# Fitting a nanobody to a thiamine-binding protein domain

The starting nanobody had no well-defined position on its target, a thiamine-binding protein domain-containing protein. All structures and binding outcomes here were estimated computationally, and none was measured.

Target sequence: MAIMEISVIPLGTGSTSLGRYVADIEKYLSEKNIPHKLTDMGTIIEGDVEELLKIAREVHEIPFKAGAKRVYTAIKIDDRRDKEVHLGDKVEHVKKHLNEAFT

Starting nanobody: EVQLLESGGGLVQPGGSLRLSCAASGFTLRFYDMYWVRQAPGKGPEWVSTISGRDGNTYYADSVKGRFTISRDNSKNTLYLQMNSLRAEDTAVYYCAKFFFLSGEIYGVYRGQGTLVTVSS

Computed backbone of the complex, before any changes:
Amino acid sequence: MAIMEISVIPLGTGSTSLGRYVADIEKYLSEKNIPHKLTDMGTIIEGDVEELLKIAREVHEIPFKAGAKRVYTAIKIDDRRDKEVHLGDKVEHVKKHLNEAFT
Amino acid sequence: EVQLLESGGGLVQPGGSLRLSCAASGFTLRFYDMYWVRQAPGKGPEWVSTISGRDGNTYYADSVKGRFTISRDNSKNTLYLQMNSLRAEDTAVYYCAKFFFLSGEIYGVYRGQGTLVTVSS
């Protein structure tokens, strides 16, 4: 499993409001039952790398379907496969931060 | 929409057993690391157990090792916690959870409402 942070920024729309494009992307992810978390920097999605890249392509296309002529998309993928103990590191992090994370 | 629904809690005597269930909807549970967390009355939350999404490796808190078993049924999209040899200190509300990590930091969590387990004579 990997984590993707994706930001899709339509350019040259003549509008300062990006809210509609963000809402369209949010709707796509929700309708596809894709676990995600919207942030100020973009959207965080967890999944298989192949699936994440497929989602990235689909999400990139959404503003074009809505009339945008240029889209800048930033993608960050964290895919760590170097240790089976990696889940153990995540578990330790959860243990240390559980109070703040679980509220 | 993602939902996690815990069930199976109840009143049980010391030495008894319970099996907790966590029905997941809105995502395919087996692909993700899943956690059991418990919170005793008046205390902060405590990690109990984790199952890895891809390889199925399991992890347990020292306080529950040998007594609790985390498992899943992929056909039912459901996570389980088998709790044996229960003790009074296991009394808590039990939650299943999925954490979101970004660059090694916790960024969010999905969790259910919890199910109460009371271990008392």

Numbering runs sequentially along each chain rather than following an antibody scheme. Residues belong to the nanobody unless labelled as the target's.

## Across the three binding loops

The first design combined N57R in CDR2 with K98D in CDR3, adding one positive charge and reversing another. Neither original residue had an identifiable partner. The pair was predicted to be tolerated, but the nanobody's placement stayed uncertain and the start remained the running best.

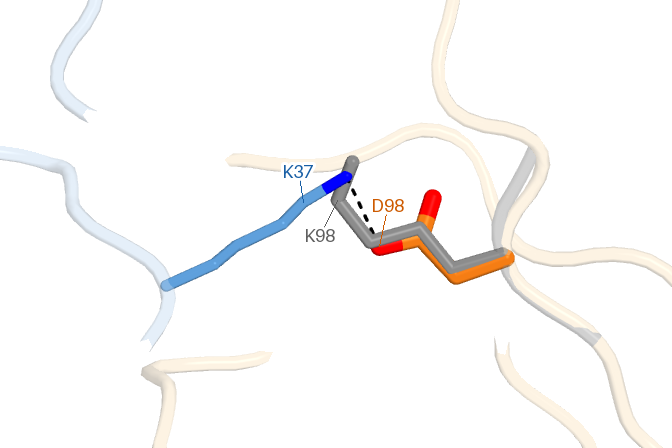
K98D near target Lys37, with the old binder laid onto the new pose, the old side chain gray, the new one orange and the target blue. Here and below, any dashes link polar atoms that lie close in one sampled model; some don't hold up in repeat predictions, and the text doesn't count them.

Next, Y32M and Y35K in CDR1 and Y110H in CDR3 replaced three tyrosines whose contacts were unknown. Predicted affinity fell. With no reliable pose before or after, the cause was unclear.

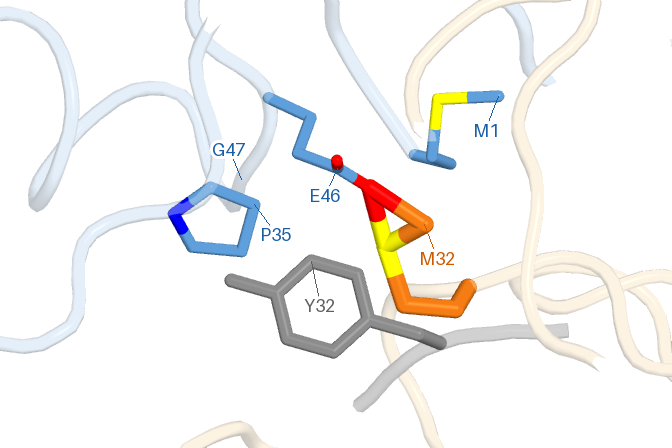
Y32M among target Met1, Pro35, Glu46 and Gly47.

G26W, Y59F and F100M changed one residue in each loop of the still unplaced start. Predicted binding was about the same, so none was kept. A pose did emerge, with Trp26 against target Lys32, Phe59 against target Leu87 and Gly88, and Met100 against target Pro35.

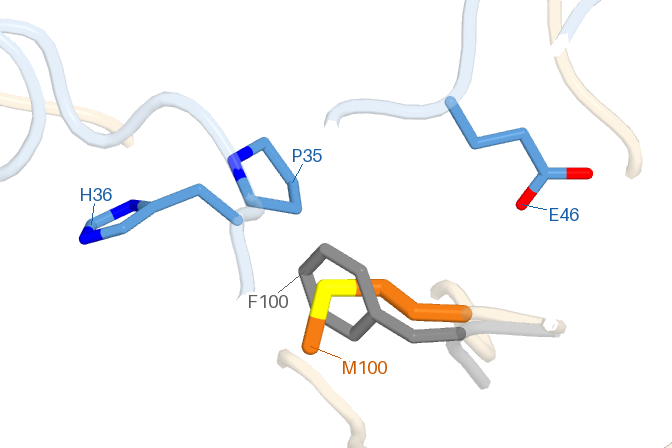
F100M beside target Pro35, His36 and Glu46.

Again from the start, Y32F removed a hydroxyl, R54S removed a charge and F101Y added a hydroxyl. These changes were predicted to be tolerated, but gave no settled pose and were not carried forward.

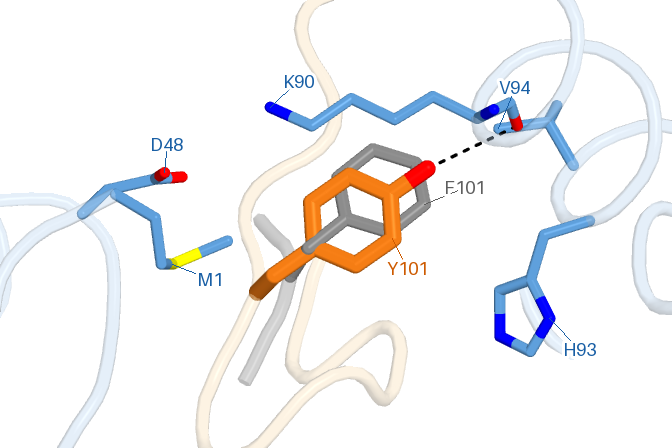
F101Y near target Lys90, His93 and Val94, with the old binder laid onto the new pose.

Y59L and L102Y traded a ring for a branched side chain in CDR2 and did the reverse in CDR3, at positions with no known partners. Predicted affinity rose sharply, making this the running best. In a now well-defined pose, Leu59 lay against target helix residues Leu87 and Val91, while Tyr102 covered target strand residues Ile3, Lys37 and Ile44. Both patches offer nonpolar surface that plausibly anchored the binder, though neither change was tested alone.

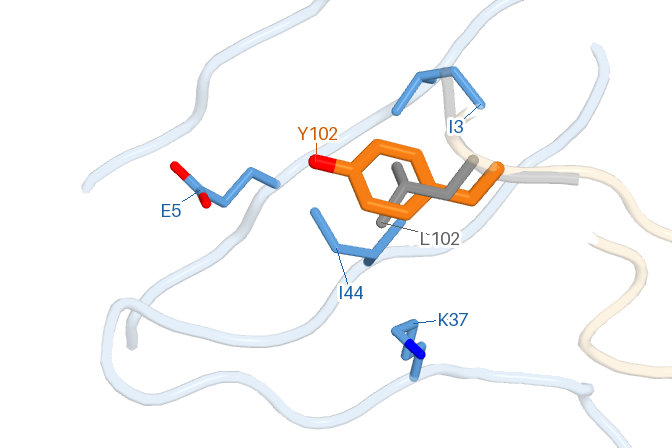
L102Y with target Ile3, Glu5, Lys37 and Ile44.

## CDR3 between strands and helix

F101R and Y107L replaced two CDR3 rings. Phe101 had rested on target His93 and Val94, its backbone hydrogen-bonded to target Glu46. Tyr107 had spanned target Pro35, His36, Lys37 and Glu46, bonding to that glutamate's backbone. The modelled interface deteriorated. Arg101 kept only target His93 and Leu107 only target Lys37, and the salt bridge from Lys98 to target Glu46 disappeared. New contacts from Ile106 and Val109 apparently could not replace the rings' coverage and the lost bonds.

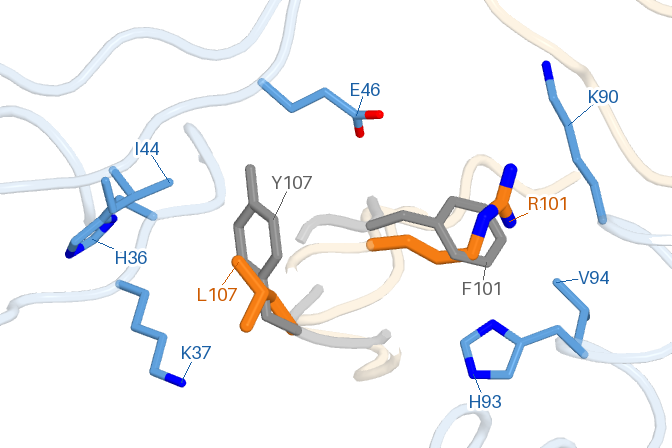
F101R and Y107L near target Lys37, Glu46, His93 and Val94.

F99L shrank a side chain lying along target Val94, Leu98, Ala101 and Phe102, while F100D put an acid where a ring had met target Pro35. The pair was predicted to be severely damaging, and the nanobody could no longer be reliably placed. Lost hydrophobic surface and the cost of burying a charge were both plausible causes.

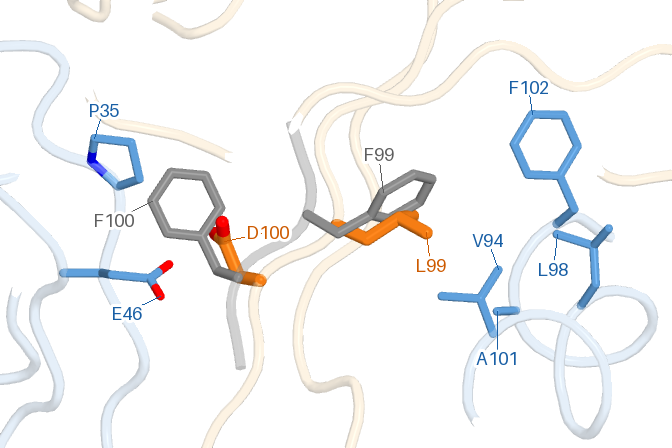
F99L and F100D with target Pro35, Val94, Leu98 and Phe102.

L59M altered the leucine on target Leu87 and Val91, and Y107R replaced the tyrosine reaching from target Pro35 to Glu46. Predicted binding was weaker. Met59 kept both partners and added target Gly88, but Arg107 only grazed target Lys37. That suggested the missing tyrosine was the larger problem, perhaps compounded by neighbouring positive charges.

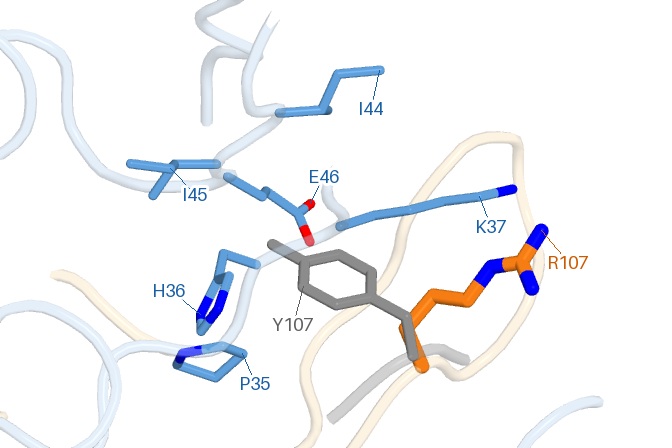
Y107R beside target Pro35, His36, Lys37 and Glu46.

F100V trimmed the residue on target Pro35, and G104Y enlarged a glycine whose backbone bonded to target His93. Predicted affinity dropped. Both interactions survived, but Tyr102 lost target Lys37 and Tyr107 lost target Pro35 and His36, suggesting that the loop had shifted.

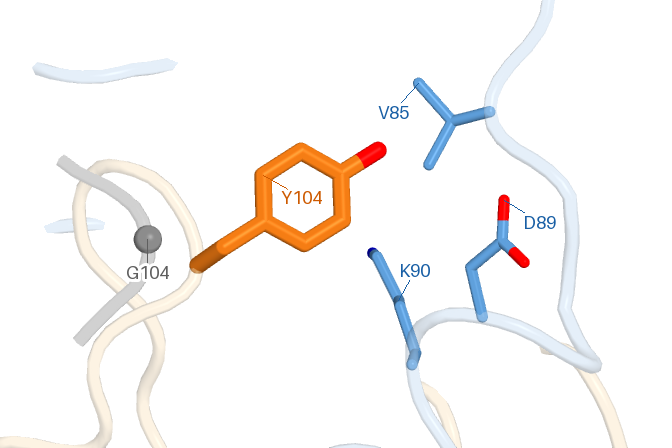
G104Y near target Val85, Asp89 and Lys90.

## The flanking loops and the rim

Y32F, L59Y and F101Y came together. Tyr32 had touched target Met1, Gly47 and Glu51, hydrogen-bonding to target Glu51 and the backbone of target Asp48. Leu59 and Phe101 had rested on the target helix. The combination was predicted to be damaging. Phe32 retained only target Met1, Tyr59 lacked the contact with target Val91, and Tyr101 met target Lys90 and His93 without bonding to target Glu46. Removing the Tyr32 hydroxyl probably contributed, but its share could not be separated.

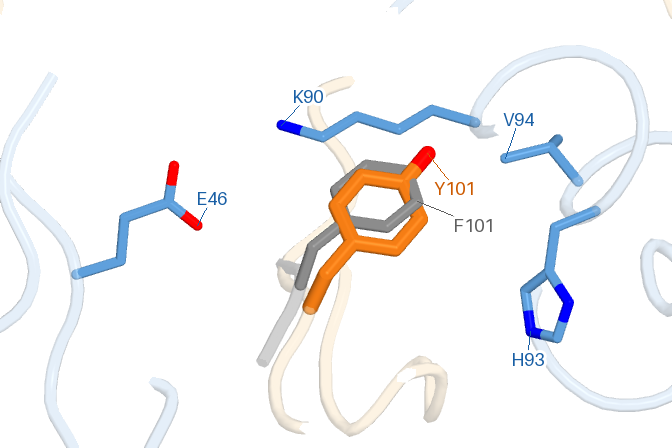
F101Y among target Glu46, Lys90, His93 and Val94.

F100R and Y110F changed two neighbours of target Pro35, of which Tyr110 had also contacted target Asn33 and bonded to its backbone. Modelled binding weakened. Arg100 still reached the proline, but Phe110 had no lasting partner, and Val2 lost its bond to target Asn33. Loosening at this rim, or a charge ill-suited to the proline, may have been responsible.

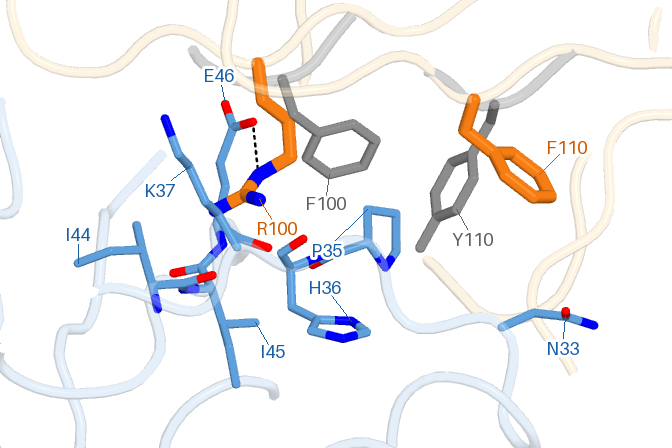
F100R and Y110F near target Asn33, Pro35 and Glu46.

R30S, N57S and S103E altered peripheral residues: Asn57 had brushed target Leu87, and the others had no consistent partner. Predicted affinity rose, and this became the running best. The new side chains were no more engaged than the old. Tyr107 gained a bond to the backbone of target Pro35, while Lys98 lost its salt bridge and Phe99 some helix contact. These contacts did not clearly explain the gain.

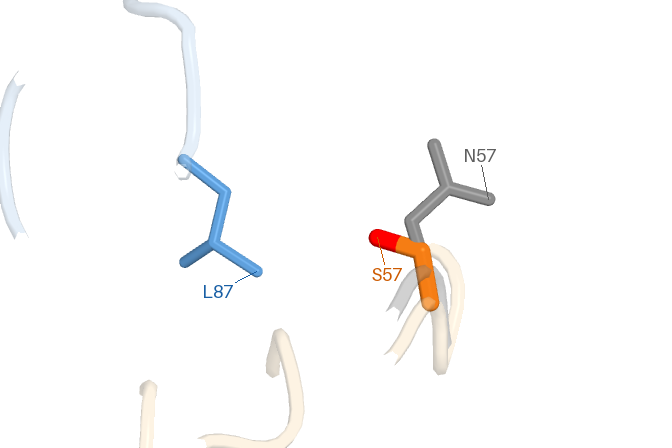
N57S beside target Leu87.

## Around the target's Glu46 and Glu51

L59Y and F101Y were then tried with Tyr32 intact. Leu59 had contacted target Leu87 and Val91, and Phe101 target His93 and Glu46. The modelled interface deteriorated greatly. Tyr101 kept the backbone bond and added target Val94, but Tyr59 again missed target Val91, while Ser52 left target Leu87 and Val2 left target Asn33. A poor fit for tyrosine at position 59 was a reasonable inference, though F101Y could have contributed.

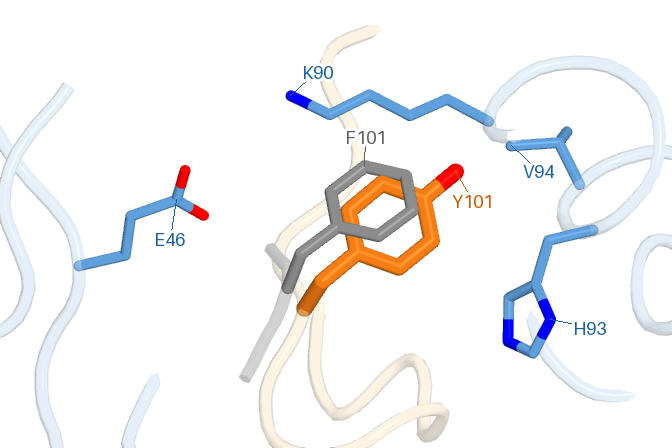
F101Y with target Glu46, Lys90, His93 and Val94.

F100W enlarged the ring on target Pro35, and Y110I replaced the tyrosine on target Asn33. The pair was predicted to be advantageous and became the running best. Trp100 kept the proline, extended to target Glu46 and hydrogen-bonded to its backbone, whereas Ile110 only skimmed target Asn33 and Pro35. Tryptophan's broad ring and hydrogen-bond donor made it the likelier source of the gain, although it was not tested alone.

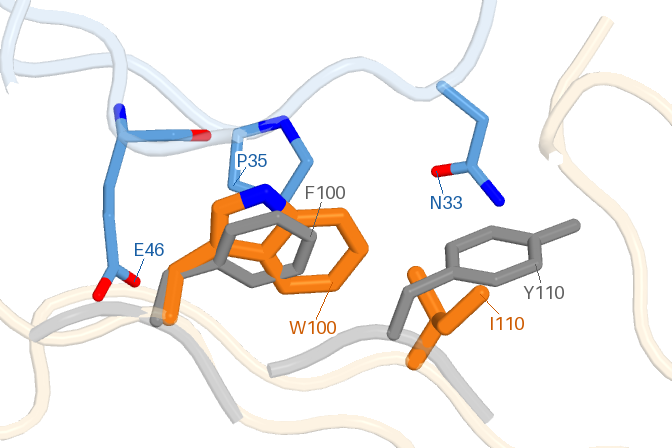
F100W and Y110I with target Asn33, Pro35 and Glu46.

Y32R replaced the tyrosine nestled among target Met1, Gly47, Asp48 and Glu51, and F101H changed the residue contacting target Glu46 and His93. Predicted affinity fell steeply. Arg32 kept target Met1 and formed a salt bridge with target Glu51, but the bond to target Asp48 vanished, as did neighbouring Phe31 contacts. His101 made only glancing contacts. Charge pairing seemed a poor substitute for the close fit of the original rings.

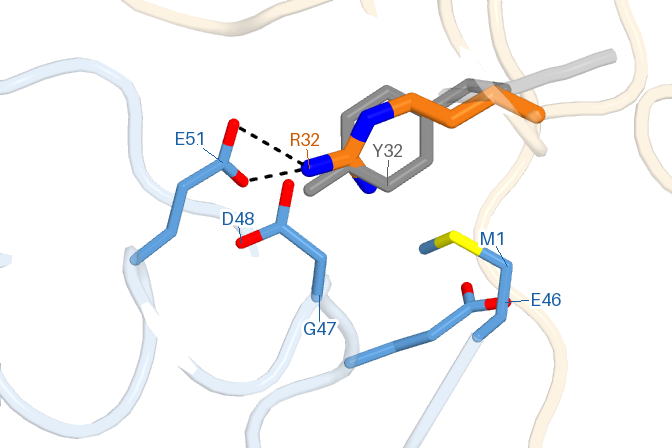
Y32R among target Met1, Gly47, Asp48 and Glu51.

D33E, E105L and I106K followed. Asp33 had touched target Leu87 and paired with target Lys90, Glu105 had grazed target His93, and Ile106 had leaned on target His93 and Val94. Predicted binding was far weaker. Glu33 kept the salt bridge, but Leu105 moved to target Pro35 and His36, and Lys106 to target Glu26, Ser30 and His36. CDR3 appeared to have rearranged, sacrificing the bonds from Gly104 to target His93 and from Tyr107 to target Glu46.

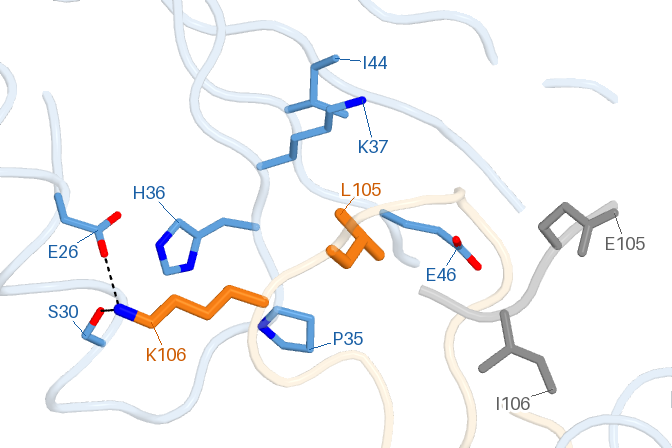
I106K and E105L near target Glu26, Ser30, Pro35 and His36, with the old binder laid onto the new pose.

## The whole interface

The best design overall carried Y59L and L102Y, then R30S, N57S and S103E, then F100W and Y110I. Its interface was confidently modelled, and its predicted binding was far stronger than the start's.

Final nanobody: EVQLLESGGGLVQPGGSLRLSCAASGFTLSFYDMYWVRQAPGKGPEWVSTISGRDGSTLYADSVKGRFTISRDNSKNTLYLQMNSLRAEDTAVYYCAKFWFYEGEIYGVIRGQGTLVTVSS

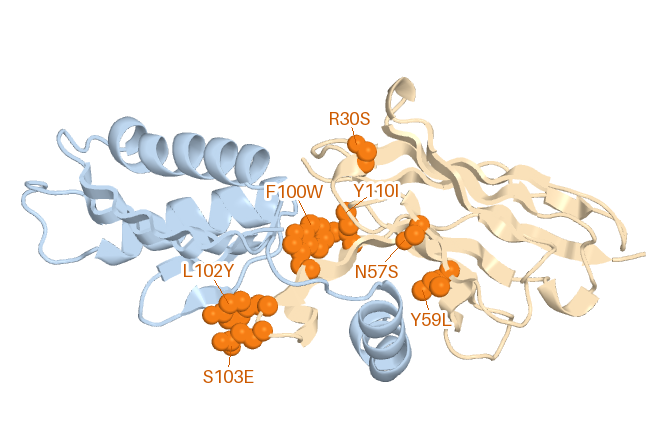
The final complex, with the target pale blue, the binder pale orange and side chains that differ from the start as orange spheres.

The predictions favored hydrophobic coverage of the target helix from Leu87 to Phe102. Leu59 sat at one end, with Tyr35, Phe99 and Ile106 further along, supported by framework residues Val37, Pro45, Trp47 and Tyr95. On the target's strands and adjoining loop, they favored aromatics: Tyr102 over target Ile3 and Ile44, and Trp100 and Tyr107 against target Pro35, both bonding to the backbone of target Glu46. Phe101 bridged strand and helix. In CDR1, Tyr32 supplied hydrogen bonds to target Asp48 and Glu51, and Asp33 an acid for target Lys90.

Because changes always came in groups, the cautions were inferences. The predictions disfavored designs that put charged or smaller side chains in place of the interface rings, returned tyrosine to position 59, or disturbed the CDR3 stretch from Gly104 to Ile106. Extra salt bridges did not rescue such designs. What the predictions favored was close nonpolar packing, with rings that could also hydrogen-bond to the target's backbone.